How can a small helical protein grip a surface where greasy side chains lie among hydroxyls, charged groups and exposed backbone? Covering the hydrocarbon is generally favorable, but any polar group buried along with it needs a partner to replace the water it loses. The site posing this problem belongs to a LuxR C-terminal-related transcriptional regulator from Salmonella enterica.

Target sequence: MVKKTDEYKMLSFECLHFEFNTDCGLSESELCVVQLLLKGYTQKQIAAMRLRSVKTISAQKINAFIKLGVRSDITLLSVLLLKNMVKISVCP

The starting design is a three-helix minibinder of 78 residues: PLSAEKREQLALAIAATVLREFKARLSRRDLEEFLRAVRELVANSEIDEELPEEVAERLHRQAGKILREILRRRRRRQ

This is the structural model for those sequences.
Amino acid sequence: MVKKTDEYKMLSFECLHFEFNTDCGLSESELCVVQLLLKGYTQKQIAAMRLRSVKTISAQKINAFIKLGVRSDITLLSVLLLKNMVKISVCP
Amino acid sequence: PLSAEKREQLALAIAATVLREFKARLSRRDLEEFLRAVRELVANSEIDEELPEEVAERLHRQAGKILREILRRRRRRQ
């Protein structure tokens, strides 16, 4: 059961940690991109943060979505939860 | 079937995503009403009988309808 304080932090995506199943098949770069997408960053922002081109980030996102069986940014977290591929915790 | 903890996480994930998509700002009372409704939506859903992508799309659509109704009732401008 999620505590009430964690509930509000989860709704804001503030201080969320996403723990992926070790067998999810994502590369380190792909996992990083997915985690930043879950936090709500745009591909342009992710490219700047990772010092890569937007084209590189797009390719990494596409490859990750294929591996995860996800069709949309909007339902990404929900599909991962339904597939038991991610666990959410609130960072200290 | 999904554990109670996972169903709660799913409900919160759907709610957060829908609120962000609509760029909605709710009072504490309206937020608590929305969360309660989304939790009931997830609890009553037959999650194990559909593909995850289809379940997620349906639940997000239904949560969006709930949010729109709450926002419509908030429009008291008299």

All structures and outcomes here come from computation, and none is measured. Each variant is built on, and compared with, the best design so far, called the reference.

## Variant 1

With L31R + E53Q, the modelled interaction gets stronger. On binder helix 3, Glu53 forms a salt bridge with target Lys83. Neutral Gln53 gives this up, but hydrogen-bonds to target Thr75 and the Arg71 backbone and lies against Val70 and Val79. An amide, able both to donate and to accept hydrogen bonds, may suit this partly nonpolar spot. On helix 2, Arg31 keeps leucine's contact with target Tyr8 but loses Leu11. Neither change is isolated, and both carry forward.

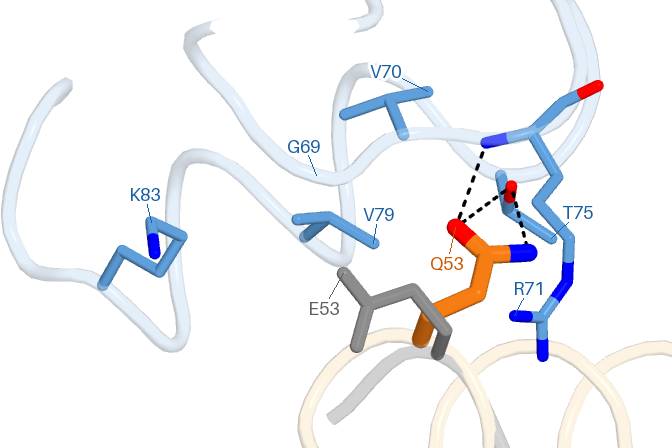
E53Q, with the old side chain in gray, the new one in orange, and target residues including Val70, Arg71, Thr75 and Lys83 in blue. The close-ups each come from a single predicted structure, whose polar contacts are dashed; a bond that most other predictions lack is treated as absent in the text.

## Variant 2

R20S + A56Y is predicted to diminish binding sharply, so the reference stands. On binder helix 1, Ser20 retains arginine's hydrogen bond to the target's Leu38 backbone and adds Gly40. On helix 3, Ala56 rests against target Thr75, whereas Tyr56 also reaches Ile74 and Ser78. The binder shifts, and its Leu10 and Thr17 lose contacts. Crowding by the ring is a plausible cause, though untested alone.

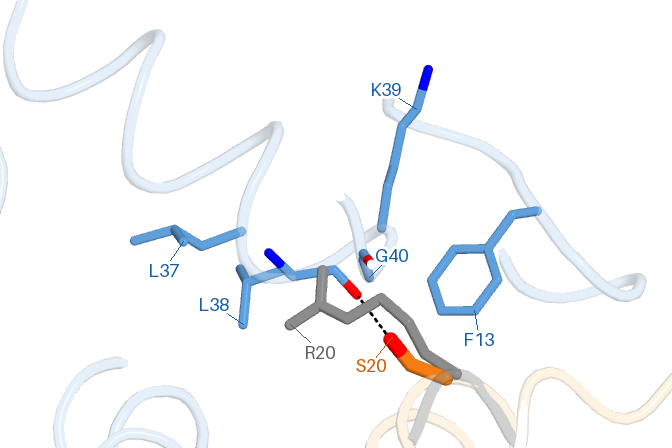
R20S near target Phe13, Leu38 and Gly40, with the old binder overlaid on the new pose.

## Variant 3

P1S + F34L is predicted to be beneficial, and both changes enter the reference. Neither the binder's N-terminal residue nor position 34 on helix 2 touches the target consistently, before or after. Binder Lys6 gains packing against target Leu81, but the contacts do not explain how the changes help.

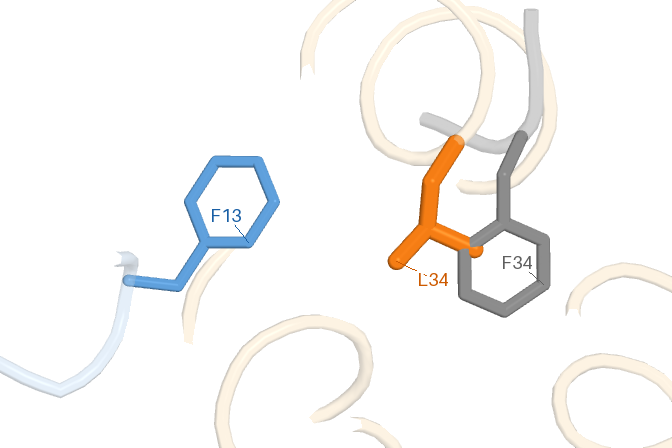
F34L, shown with target Phe13.

## Variant 4

L12I + T17V is predicted to be neutral and is not kept. On helix 1, position 12 trades target Val90 for Ile88, while Val17 keeps threonine's contact with target Ile74 and adds Phe13. Exchanging one nonpolar contact for another, and a hydroxyl for a methyl, appears to make little net difference.

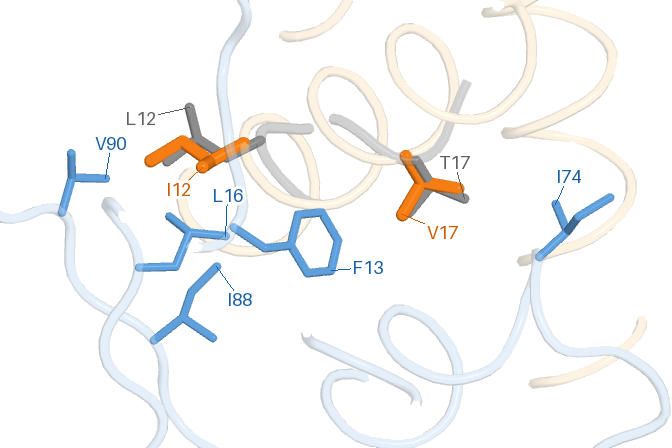
L12I and T17V among target Phe13, Ile74, Ile88 and Val90.

## Variant 5

The modelled interaction gets weaker with R20P + L26F, which is set aside. Pro20 loses arginine's hydrogen bond to the target's Leu38 backbone and, lacking an amide hydrogen, may disturb helix 1. Binder Leu10 also parts from target Leu82. Loop position 26 has no lasting target contact as either residue.

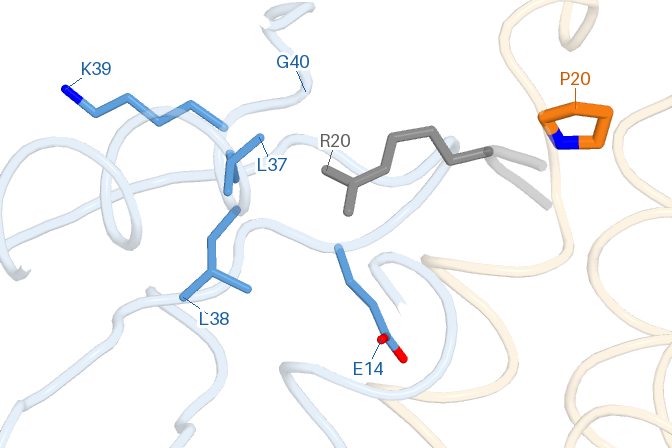
R20P beside target Leu37, Leu38, Lys39 and Gly40.

## Variant 6

Q9D + R20T is predicted to bind more weakly and is dropped. On helix 1, Asp9 still lies against target Leu81 and Ile88 but lacks glutamine's hydrogen bond to the Ile88 backbone. Thr20 touches target Phe13 instead of bonding to Leu38. These lost backbone bonds may outweigh a new salt bridge from binder Arg39 to target Glu7.

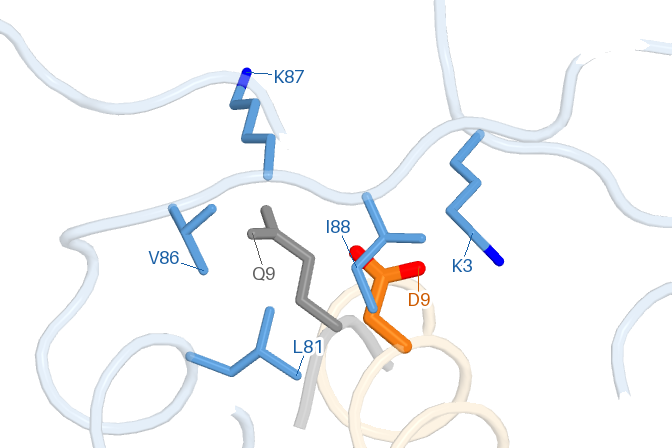
Q9D with target Leu81, Val86, Lys87 and Ile88.

## Variant 7

I14V + T17V leaves predicted binding about level, and the reference stays. Binder position 14 only grazes target Ser78 with either side chain. Val17 again adds target Phe13 to its Ile74 contact, again without evident benefit.

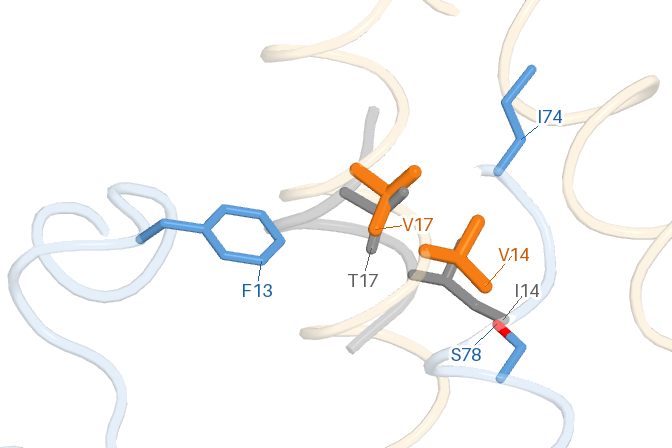
T17V and I14V near target Phe13, Ile74 and Ser78.

## Variant 8

For E8D + A13G, the prediction is neutral, and neither change is retained. Neither acid at binder position 8 engages the target steadily. Ala13 sets its methyl against target Leu77, while Gly13 merely brushes Leu77 and Ile88. The methyl seems dispensable, although a new hydrogen bond from binder Lys6 to the target's Val86 backbone could compensate.

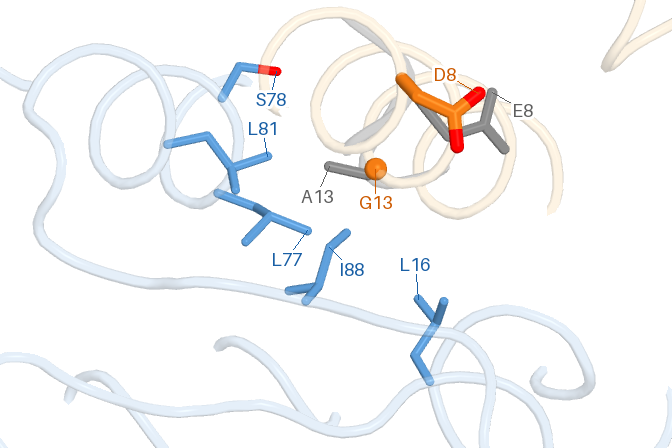
A13G and E8D, shown with target Leu77, Leu81 and Ile88.

## Variant 9

L26M + R28K is predicted to be deleterious and goes no further. On helix 2, Arg28 lies against target Tyr8, a contact that Lys28 does not sustain. A flat guanidinium may suit the aromatic ring better than an amine does. Met26, like leucine, has no steady target partner, but could affect the binder's loop.

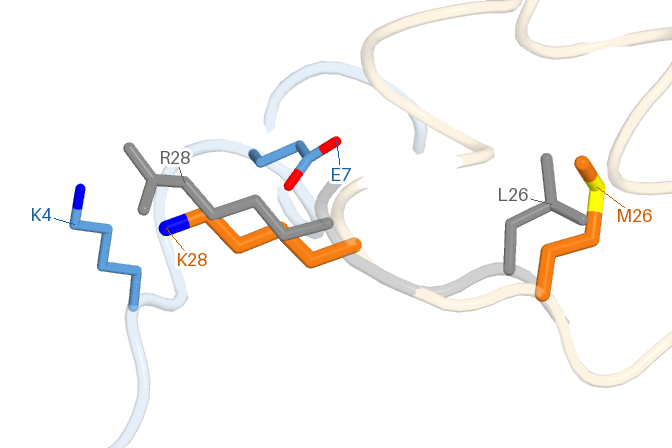
R28K and L26M with target Lys4 and Glu7, the old binder superimposed on the new pose.

## Variant 10

R20A + E57Y is predicted to diminish binding, leaving the reference in place. Ala20 cannot make arginine's hydrogen bond to target Leu38. On helix 3, Glu57 pairs with target Arg71, whereas uncharged Tyr57 only skims Thr75. Either polar loss could be responsible.

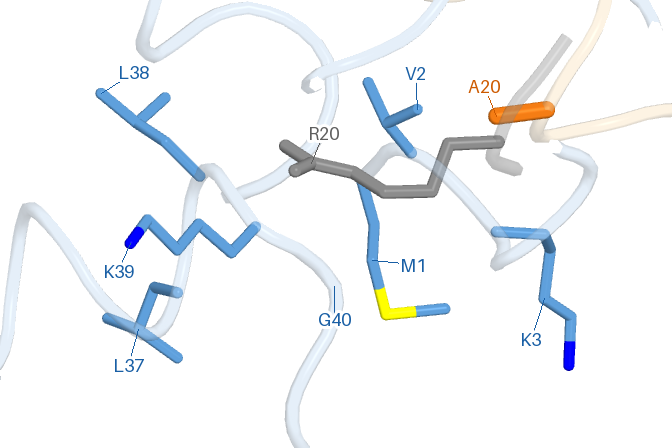
R20A with target residues including Leu38, Lys39 and Gly40.

## Variant 11

The modelled interaction is essentially unchanged by A13G + I14V, which is not adopted. Gly13 replaces alanine's packing on target Leu77 with glancing contacts, and Val14 stays marginal at target Ser78. This agrees with the earlier tolerance of these smaller residues.

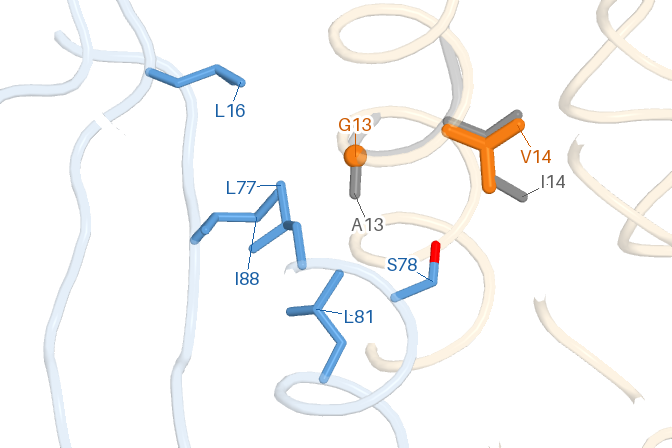
A13G and I14V facing target Leu77, Ser78, Leu81 and Ile88.

## Variant 12

A16L + T17V is predicted to bind about as tightly as the reference, which remains. On helix 1, Leu16 extends alanine's contact with target Phe13 to Leu11, and Val17 stays on target Ile74. Binder Gln53 meanwhile loses target Val70. The added hydrocarbon fits but brings no apparent net gain.

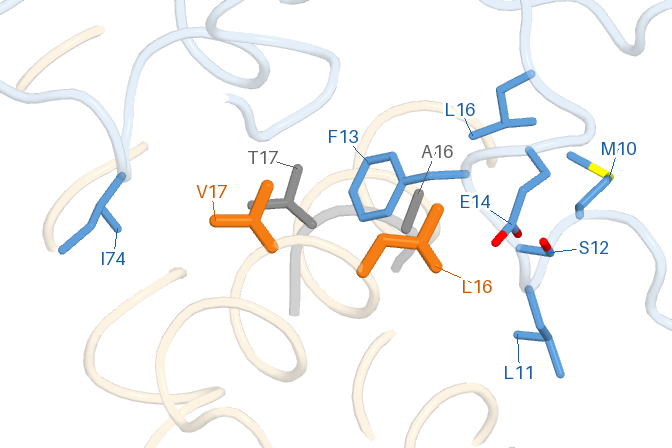
A16L and T17V beside target Leu11, Phe13 and Ile74.

## Variant 13

With A13P + L35F, the modelled interaction gets much weaker, and the pair is discarded. Pro13 touches target Leu81 and Ile88 as well as Leu77, but binder Gln9 loses its packing on the first two. On helix 2, Phe35 forfeits leucine's contact with target Phe13. Since glycine is tolerated at 13, any harm there probably reflects proline's ring distorting the helix.

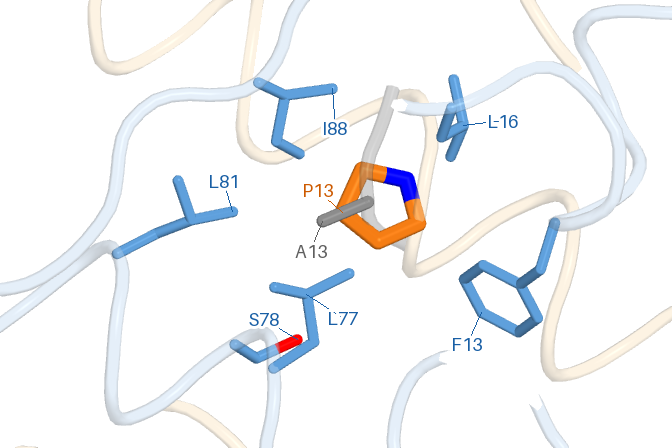
A13P amid target Leu77, Leu81 and Ile88.

## Variant 14

Q53E + H60V is predicted to be deleterious and is not carried forward. Glu53 keeps the hydrogen bond to target Thr75 but loses Val70, Val79 and the bond to the Arg71 backbone. Further along helix 3, His60 hydrogen-bonds to target Ser78 and the Ile74 backbone, whereas nonpolar Val60 only leans on Ile74. Both losses plausibly contribute.

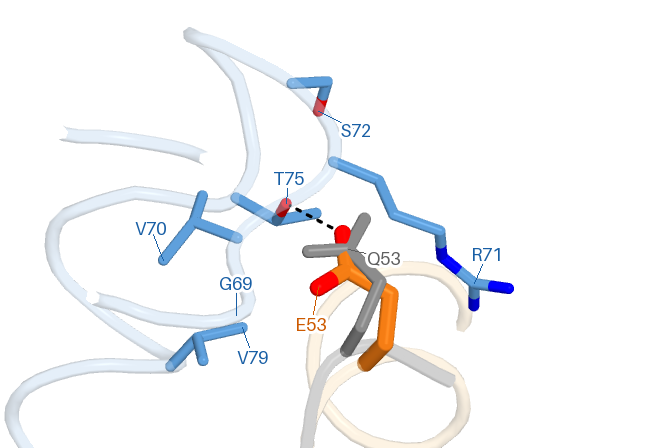
Q53E next to target Val70, Arg71, Thr75 and Val79.

## Variant 15

L10M + I47T has little effect on predicted binding, so the reference holds. On helix 1, Met10 preserves leucine's contacts with target Ser78 and Leu82 and adds Leu81, suggesting that a flexible nonpolar chain can substitute. In a binder loop, Thr47 gives up only isoleucine's faint contact with target Leu82.

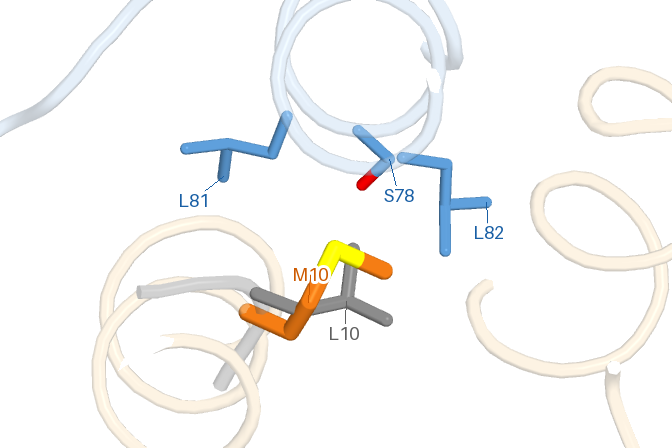
L10M against target Ser78, Leu81 and Leu82.

## Variant 16

L2I + L10H is predicted to bind far more weakly and is dropped. Near the N-terminus, Ile2 loses a marginal contact with target Leu82. His10 leaves target Ser78 for Leu81 while keeping Leu82. The binder moves, and its Lys6 loses hydrogen bonds to target Asn84 and the Leu81 backbone. A rigid, polar ring may fit poorly against these leucines.

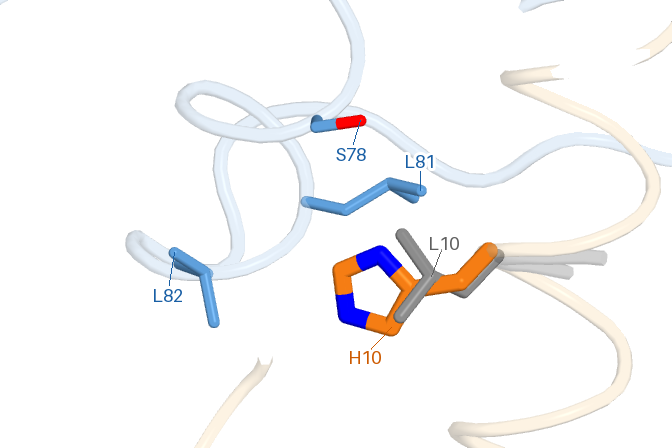
L10H beside target Ser78, Leu81 and Leu82.

## Variant 17

L10H + L26P is predicted to be strongly deleterious and is also rejected. His10 now touches only target Leu81, the binder again shifts, and its Lys6 loses the same bonds. Pro26 makes no stable target contact, though it could alter the loop. The recurring pattern points to histidine as the likely cause.

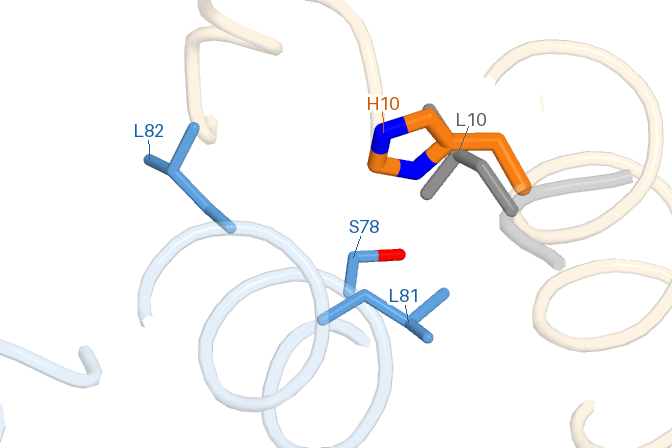
L10H in this variant, with target Ser78, Leu81 and Leu82.

## The resulting design

The best design overall is variant 3, which carries P1S + L31R + F34L + E53Q. It is predicted to bind more tightly than the start, and its interface is modelled with confidence.

Final sequence: SLSAEKREQLALAIAATVLREFKARLSRRDREELLRAVRELVANSEIDEELPQEVAERLHRQAGKILREILRRRRRRQ

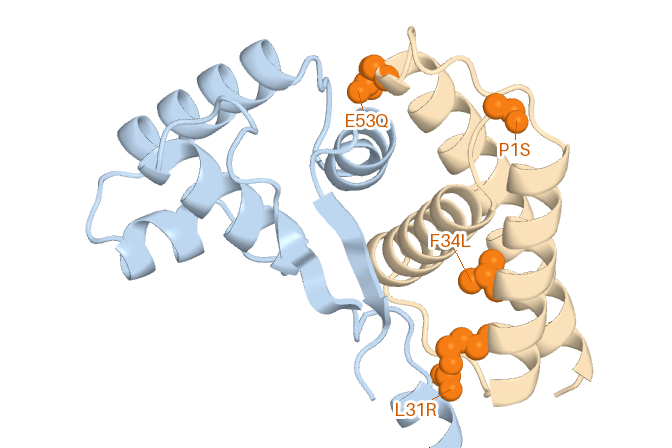
The final complex, with the target pale blue, the binder pale orange and side chains that differ from the start as orange spheres.

Because the changes come in pairs, preferences at single positions are inferences. On binder helix 1, the predictions favor a nonpolar chain, leucine or methionine, at position 10 against target Ser78 and Leu82. They also favor long hydrogen-bonding side chains that reach the target's backbone: Lys6 to Leu81, Gln9 to Ile88 and Arg20 to Leu38. Position 13 accepts alanine or glycine, while 8, 12, 14, 16 and 17 tolerate the substitutions tried.

On helix 2, the favored design keeps Arg28 on target Tyr8 and Leu35 on target Phe13. On helix 3, it places an amide at 53 by target Arg71 and Thr75, a small residue at 56, an acid at 57 opposite Arg71, and histidine at 60 bonding to Ile74 and Ser78.

The predictions argue against histidine at 10, proline within helix 1, probably a bulky ring at 56, and trading well-placed hydrogen bonds for nonpolar contact alone.